# Editing a minibinder against a winged helix-turn-helix regulator

The target is a winged helix-turn-helix transcriptional regulator from Zhenpiania hominis.

Target sequence: MTIKQDIERYYNFWFTTDKIYDTWAKKQGISINELFVLFVIAENPNTCTQQRICQKLLLPKQTVNSILLKFEKEGYVKKQPSKQDRRSKILTFTEEGQRYADGILLRLYDIEGTALYNMNPEVRTALLDGFDAFLEVLRQAFEDAES

Starting binder: GKEEKLKEIKELIEELSPLPKLMFFIYLARLFRYLGEGKESNYDHIQESLIEYIEKKIPKYDEEDKEIANKVLEVLKRN

Backbone model:
Amino acid sequence: MTIKQDIERYYNFWFTTDKIYDTWAKKQGISINELFVLFVIAENPNTCTQQRICQKLLLPKQTVNSILLKFEKEGYVKKQPSKQDRRSKILTFTEEGQRYADGILLRLYDIEGTALYNMNPEVRTALLDGFDAFLEVLRQAFEDAES
Amino acid sequence: GKEEKLKEIKELIEELSPLPKLMFFIYLARLFRYLGEGKESNYDHIQESLIEYIEKKIPKYDEEDKEIANKVLEVLKRN
């Protein structure tokens, strides 16, 4: 298999993965960006700020703000002043928002876990080890090119 | 109380196969968190969701996992 074919498979993997998640998010009644915002808030209980969401997801401030305003209007998210940075607001789920997020995210985790653990174990290990190795080489290649 | 119930479940799930163990632990971690935060509505919702999840998954488990899962259900349904 040529290096060109490998690169094409690599791009196809990322584009196909995005499409799989986008399709599933639509079936849950949300956008893929909304799904990922829910994930970041859930993974950072009592410490999540709008800035952290923007940085983690590489999304523009206006995009994240629009999603957070929607979640506030729906009664899912509230803002509280941070004691560590009074100009920052901590984003937390309301009780209803936590229920909503849990419903979506627990289903997602089950799907992802089932897919991963239904793989042949040797292939799964090779895949995950390959990801680790490739990310290190990829990071270094980008850094070297910037020199 | 609820804390003792969750600790009993935590011990039971240690013997589960990797995937059921992971999923039960994810639910359990939420139950411990909501209990500690006094979020009774969220706790009750997750407890019911876990019961429903287990009942849906049990037919697909091997016999050892089924036995453990049924014990977890018994503990969850105990008042």

Every structure here, and every call on whether an edit strengthens, weakens or preserves binding, comes from computation rather than measurement.

## 1. Tyr34 to Phe and Ser41 to Thr

Tyr34, on the binder's second helix, lies against target Gln98 and hydrogen-bonds to it and to Asp102. Ser41, on the third helix, hydrogen-bonds to target Arg99.

One would expect this variant to bind far more weakly than the starting binder, which remains the working design. It has no reliable modelled placement on the target. Phe lacks the hydroxyl for hydrogen bonding, and Thr adds a branch that helices tend to dislike, so either edit could be responsible.

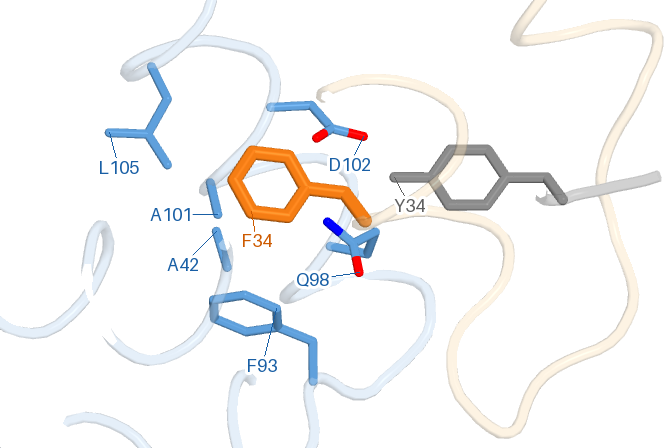
Tyr34 to Phe, overlaid on the earlier design's pose near target Gln98 and Asp102, with the old side chain gray, the new one orange and target residues blue. These views use one predicted model apiece and draw its polar contacts as dashes; the text counts only contacts that most of the models share.

## 2. Tyr34 to Phe and Lys39 to Ile

The edit at Tyr34, the partner of target Gln98 and Asp102, now comes with one at Lys39, a binder loop residue with no consistent target contact.

The pair is predicted to reduce affinity and is dropped. Phe34 still rests on Gln98 but makes no hydrogen bonds. Ile39 reaches target Glu95, while binder Asn42 loses its hydrogen bond to that residue's backbone. The added greasy contact seems a poor trade for these polar ones.

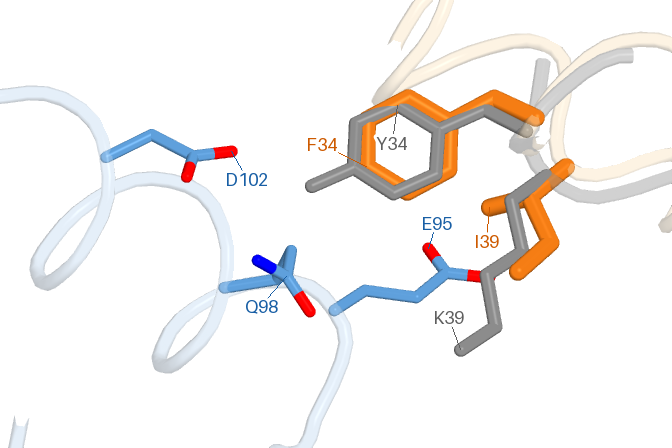
Tyr34 to Phe and Lys39 to Ile, with target Glu95, Gln98 and Asp102.

## 3. Tyr53 to Ser

Tyr53, on the binder's third helix, leans on target Asp110 and hydrogen-bonds to it.

Predicted binding deteriorates sharply, so Tyr stays. The complex no longer settles into a trustworthy arrangement. Ser has a hydroxyl too, but is probably much too short to deliver it to Asp110, and it offers no ring to fill the gap.

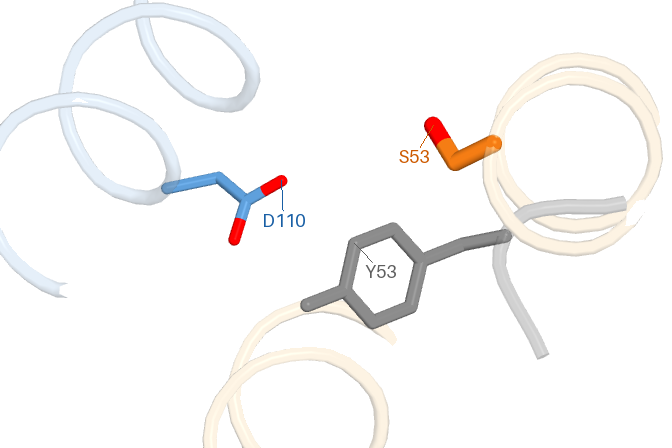
Tyr53 to Ser, with target Asp110.

## 4. Pro18 to Met

Pro18, on the binder's second helix, sits against target Tyr117.

Following this edit, modelled binding is essentially unaltered, and the working design keeps Pro. Met18 touches the same tyrosine, which suggests that another nonpolar side chain can do the job without needing proline's ring.

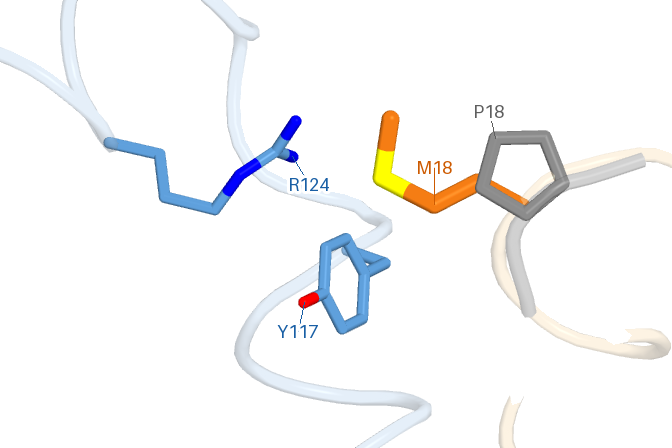
Pro18 to Met, with target Tyr117 and Arg124.

## 5. Tyr27 to Asn

Tyr27, also on the binder's second helix, covers target Leu106.

One would expect the Asn variant to bind much more weakly, and it is discarded. No dependable bound structure emerges. A short, polar amide is likely a poor replacement for a broad ring next to leucine's hydrocarbon side chain.

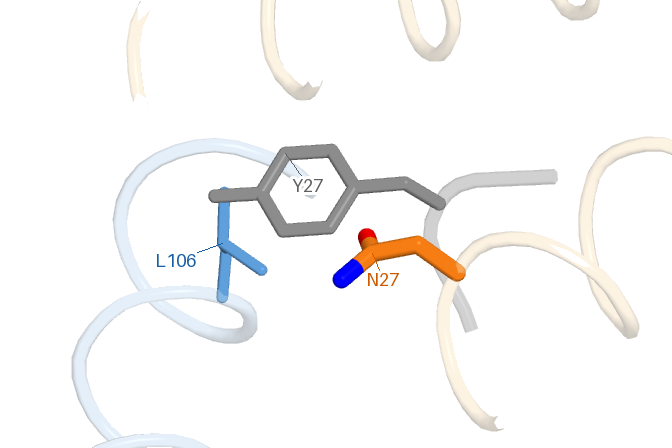
Tyr27 to Asn, with target Leu106.

## 6. Ile26 to Gln and His45 to Tyr

Ile26, on the binder's second helix, contacts target Tyr109. His45, on the third, lies against target Arg99.

Together these substitutions enhance predicted affinity, and both enter the working design. The partners are unchanged, with Gln26 at Tyr109 and Tyr45 at Arg99, so the contacts alone do not explain the gain. Tyr may give arginine a broader face to lie on, and Gln may suit a helix better than Ile, but neither edit can be credited separately.

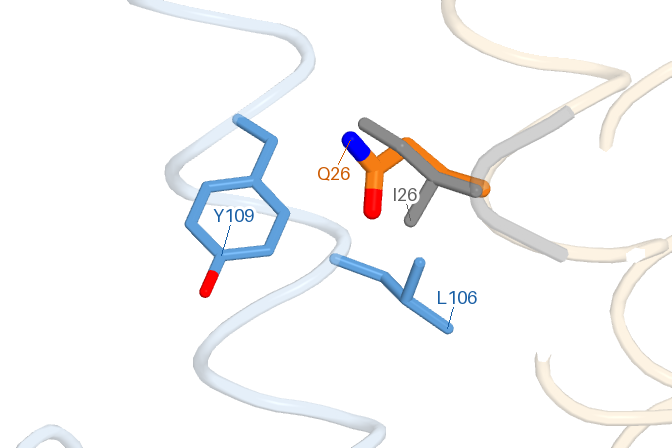
Ile26 to Gln, with target Leu106 and Tyr109.

## 7. Arg33 to Glu and Ile46 to Val

Arg33, on the binder's second helix, only grazes target Pro45 and Gln98. Ile46, on the third, rests against target Asp102.

Modelled binding deteriorates, and neither edit is kept. Glu33 has no lasting contact and the shorter Val46 just brushes Asp102, although binder Leu22 now meets target Tyr109. Looser packing could be the cause, as could an added negative charge in the neighborhood of Asp102.

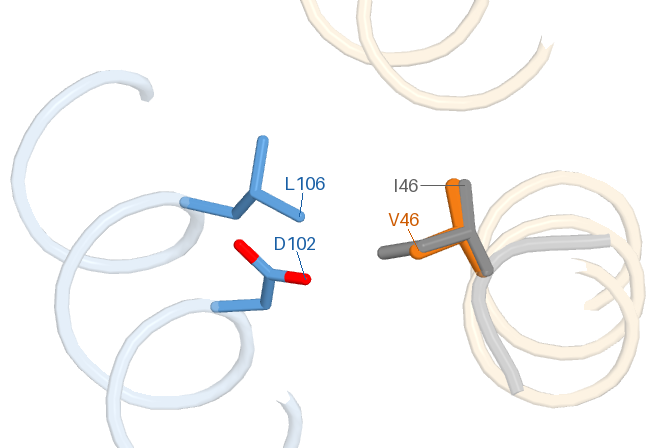
Ile46 to Val, with target Asp102 and Leu106.

## 8. Leu22 to Tyr

In the working design, Leu22 sits on the second helix without holding any contact to the target.

Following this edit, predicted binding is greatly enhanced, and Tyr22 is carried forward. The new ring lies against target Tyr109, which binder Met23 and Gln26 also touch. As the only edit, it earns the credit. The likely reason is that the larger side chain spans a gap Leu cannot reliably cross and adds aromatic packing.

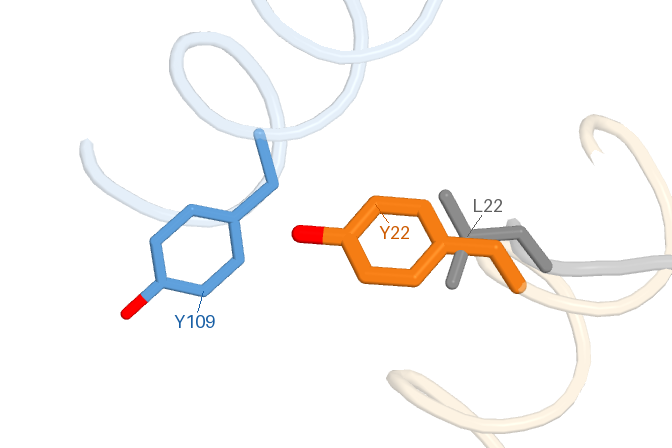
Leu22 to Tyr, with target Tyr109.

## 9. Pro18 to Lys

Binder Pro18 still lies against target Tyr117.

One would expect the Lys variant to bind far more weakly than the working design, so Pro remains. The model cannot place this binder with confidence. Since the similarly long Met was tolerated, charge is a likelier problem than length: the amine may be stranded by a largely nonpolar patch.

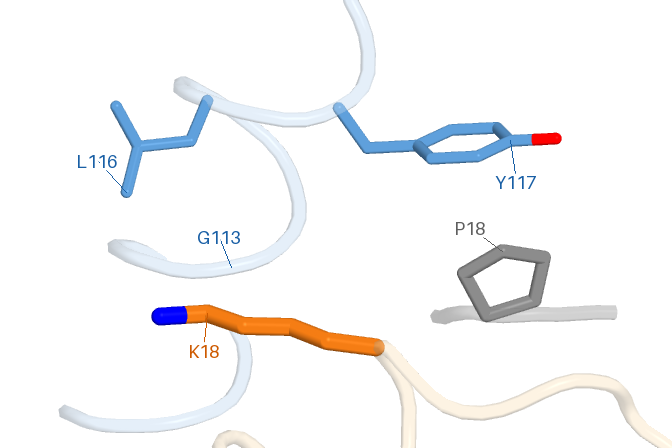
Pro18 to Lys, overlaid on the earlier design's pose, with target Gly113, Leu116 and Tyr117.

## 10. Leu19 to Phe and Asn42 to Gln

Leu19, on the binder's second helix, covers target Gly113 and Thr114. Asn42, on the third, touches target Gln98 and hydrogen-bonds to the backbone of Glu95.

These substitutions reduce predicted affinity and are set aside. Phe19 extends its reach to target Asp110 and Tyr117, and binder Ser41 gains a hydrogen bond to Glu95. Gln42 touches Glu95 and Gln98 but misses the backbone bond, perhaps because its amide sits too far out. That loss or crowding by Phe could outweigh the added contacts.

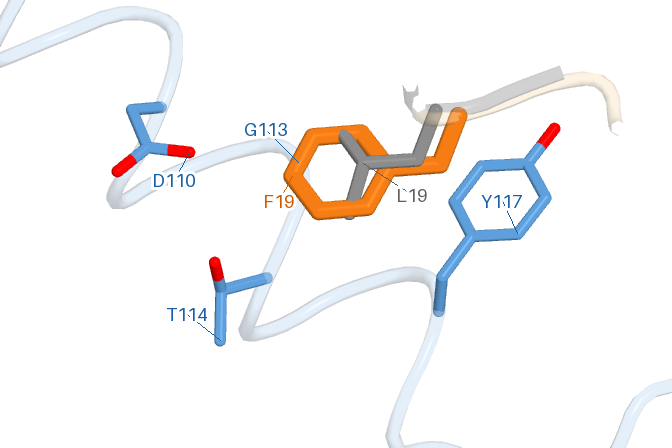
Leu19 to Phe, with target Asp110, Gly113, Thr114 and Tyr117.

## 11. Met23 to Tyr and Tyr34 to Phe

Met23, on the binder's second helix, fits against target Tyr109 and Asp110. Binder Tyr34 hydrogen-bonds to target Gln98 and Asp102.

Computed binding deteriorates severely, and the working design stands. No credible docked structure is found. A rigid ring may not fit where flexible Met does, but the missing hydroxyl at position 34 could also contribute.

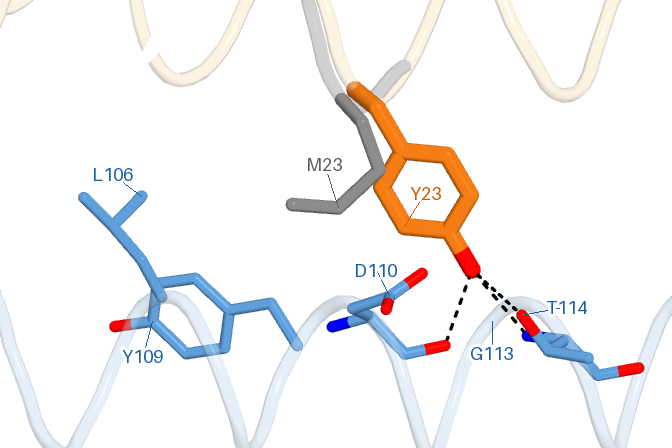
Met23 to Tyr, with target Leu106, Tyr109, Asp110, Gly113 and Thr114.

## 12. Lys39 to Ala

Lys39, in the binder's loop, has no persistent partner on the target.

Following this edit, predicted binding is reduced, so Lys is retained. Ala39 has no regular partner either, but binder Asn42 trades its hydrogen bond to the target's Glu95 backbone for one to Arg99. That backbone bond also vanished in the Ile39 variant. Lys may help indirectly, by shaping the loop or through a longer-range attraction to Glu95.

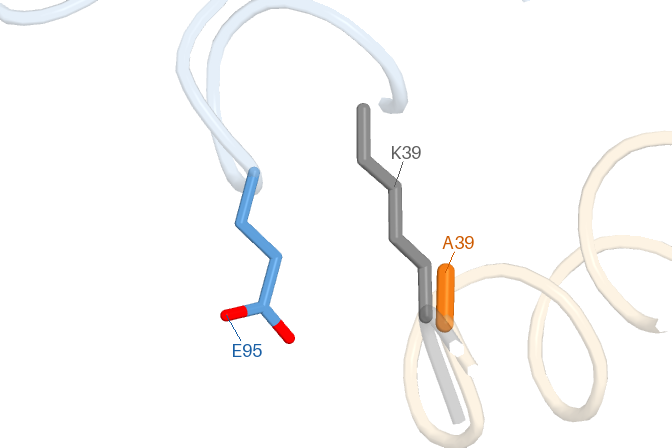
Lys39 to Ala, with target Glu95.

## 13. Tyr34 to Asn and Tyr53 to Met

Both binder tyrosines combine packing with hydrogen bonding, Tyr34 at target Gln98 and Asp102, and Tyr53 at target Asp110.

One would expect this variant to bind much more weakly, and it is not adopted. Neither new residue keeps hold of the target, and binder Asn42 slips off Gln98. Binder Arg30 lies closer against Asp102 and Lys39 meets Glu95, apparently without compensating. Asn probably lacks the reach and Met the hydrogen-bond donor, though their separate costs are unknown.

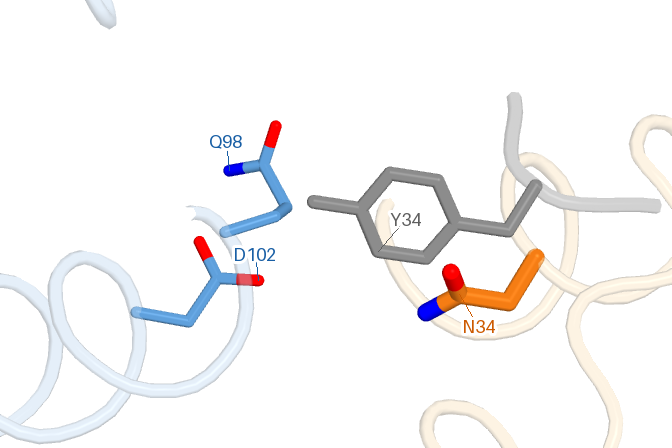
Tyr34 to Asn, with target Gln98 and Asp102.

## 14. Leu19 to Gln

Binder Leu19 makes nonpolar contact with target Gly113 and Thr114.

The substitution is about neutral for predicted affinity, and Leu stays. Gln19 keeps those contacts, touches Tyr117 and hydrogen-bonds to Asp110 and Thr114, while binder Met23 picks up target Leu106. The new hydrogen bonds may only repay the cost of pulling an amide away from water.

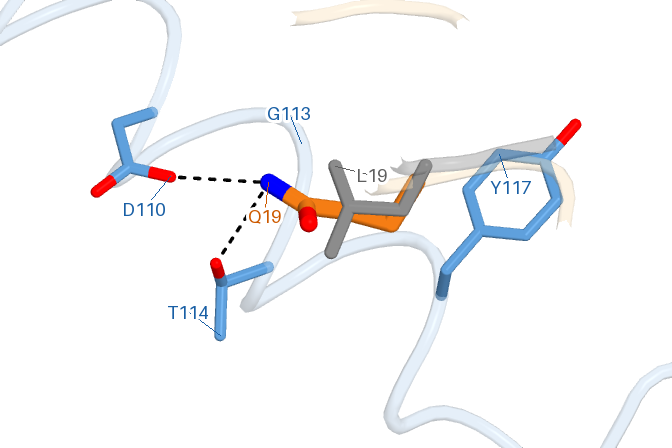
Leu19 to Gln, with target Asp110, Gly113, Thr114 and Tyr117.

## 15. Tyr27 to Phe and Ser41 to Thr

Binder Tyr27 rests on target Leu106, and binder Ser41 hydrogen-bonds to target Arg99.

Predicted binding deteriorates, so both edits are left behind. Phe27 preserves the Leu106 contact, whereas Thr41 touches Arg99 without the hydrogen bond. Binder Asn42 leaves Gln98 and bonds to Arg99, and binder Lys39 meets Glu95. This reshuffling points toward Thr41, but a role for Tyr27's hydroxyl cannot be excluded.

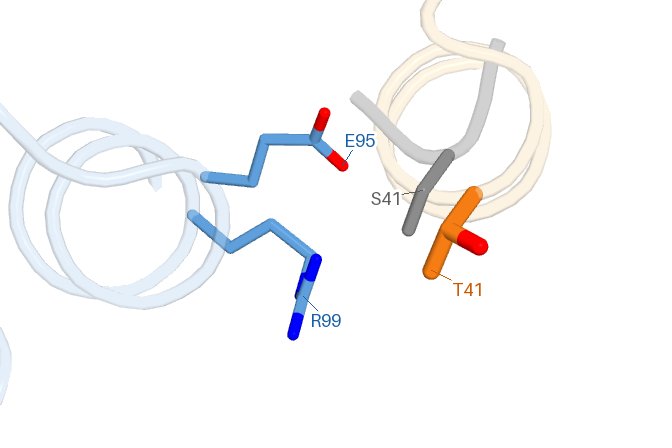
Ser41 to Thr, with target Glu95 and Arg99.

## 16. Tyr53 to Arg

Binder Tyr53 offers both its ring and its hydroxyl to target Asp110.

Following this edit, modelled binding is greatly reduced, and Tyr is kept. Arg53 forms a salt bridge to Asp110, yet the packing is gone. Taken with the Ser and Met variants, this suggests the site wants a ring and a well-placed donor together. Binder Lys57 already pairs with Asp110, so another positive charge may add little.

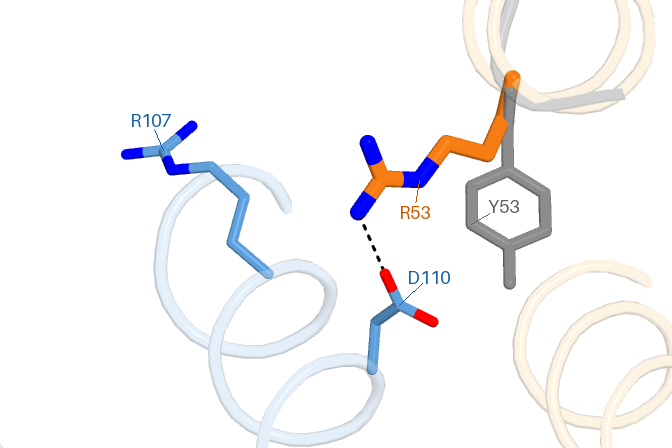
Tyr53 to Arg, with target Arg107 and Asp110.

## 17. Tyr45 to Val

Tyr45, on the working design's third helix, lies along target Arg99.

One would expect the Val variant to bind more weakly, so Tyr45 stays. Val still touches Arg99, but binder Asn42 loses its bond to the target's Glu95 backbone. A small, branched side chain probably supports arginine less well than a flat ring. This favors Tyr over Val without settling whether it beats the original His.

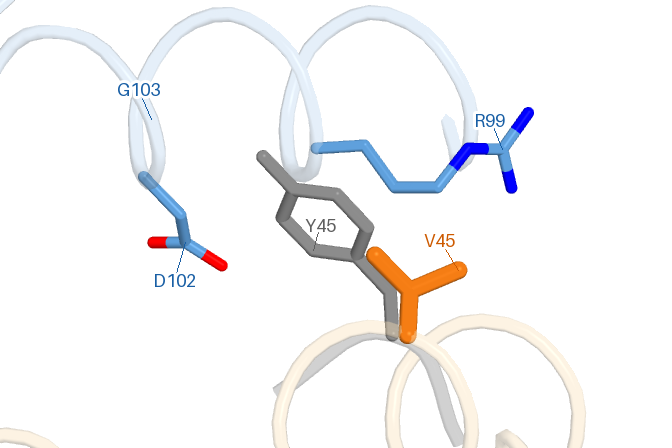
Tyr45 to Val, with target Arg99, Asp102 and Gly103.

## 18. Met23 to Arg and Tyr45 to Asp

Binder Met23 contacts target Tyr109 and Asp110, and binder Tyr45 contacts target Arg99.

These substitutions cut predicted affinity heavily and are not kept. Although each puts a charge near an opposite one on the target, the binder's placement becomes uncertain. Both sites may depend more on close packing than on charge pairing, but the two effects cannot be separated.

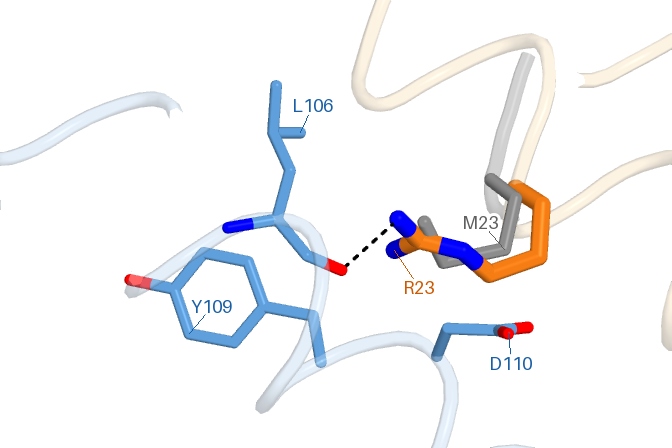
Met23 to Arg, with target Leu106, Tyr109 and Asp110.

## The final design

The best design overall is variant 8, which carries Leu22 to Tyr, Ile26 to Gln and His45 to Tyr. It is predicted to bind far better than the starting binder, with a confidently modelled interface.

Final binder: GKEEKLKEIKELIEELSPLPKYMFFQYLARLFRYLGEGKESNYDYIQESLIEYIEKKIPKYDEEDKEIANKVLEVLKRN

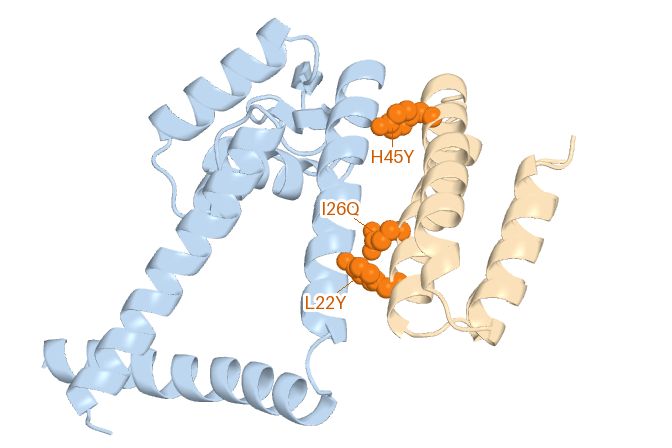
The final complex, with the target pale blue, the binder pale orange and the side chains that differ from the start as orange spheres.

## What this target wants from a binder

The predictions favor two binder helices covering the target's helical surface from Glu95 to Tyr117. Over the hydrophobic part, they favor an aromatic ring at binder position 22 against target Tyr109, the clearest single gain, with Met23 and Gln26 alongside. Position 27 appears to need a ring over target Leu106. Position 18 takes Pro or Met against target Tyr117, and position 19 takes Leu or Gln over Gly113 and Thr114.

At the polar sites, the models favor side chains that pack as well as pair. Binder Tyr53 does both at target Asp110, backed by a salt bridge from Lys57. Tyr34 does both around target Gln98 and Asp102, and every variant lacking it fares worse, though always with a second edit. Binder Arg30 forms a salt bridge to Asp102, Ile46 lies against it, and in the final model Arg33 hydrogen-bonds to Gln98 and touches target Pro45. Target Arg99 suits binder Tyr45 and Ser41, while binder Asn42 holds the Glu95 backbone, possibly helped by Lys39.

The predictions argue against shrinking the interface tyrosines, putting Lys at position 18 or trimming Lys39 to Ala. Bulk or charge at position 23 is suspect, though seen only in paired edits. Extra hydrogen bonds or a new salt bridge do not by themselves improve predicted binding, especially when existing packing is given up to make them.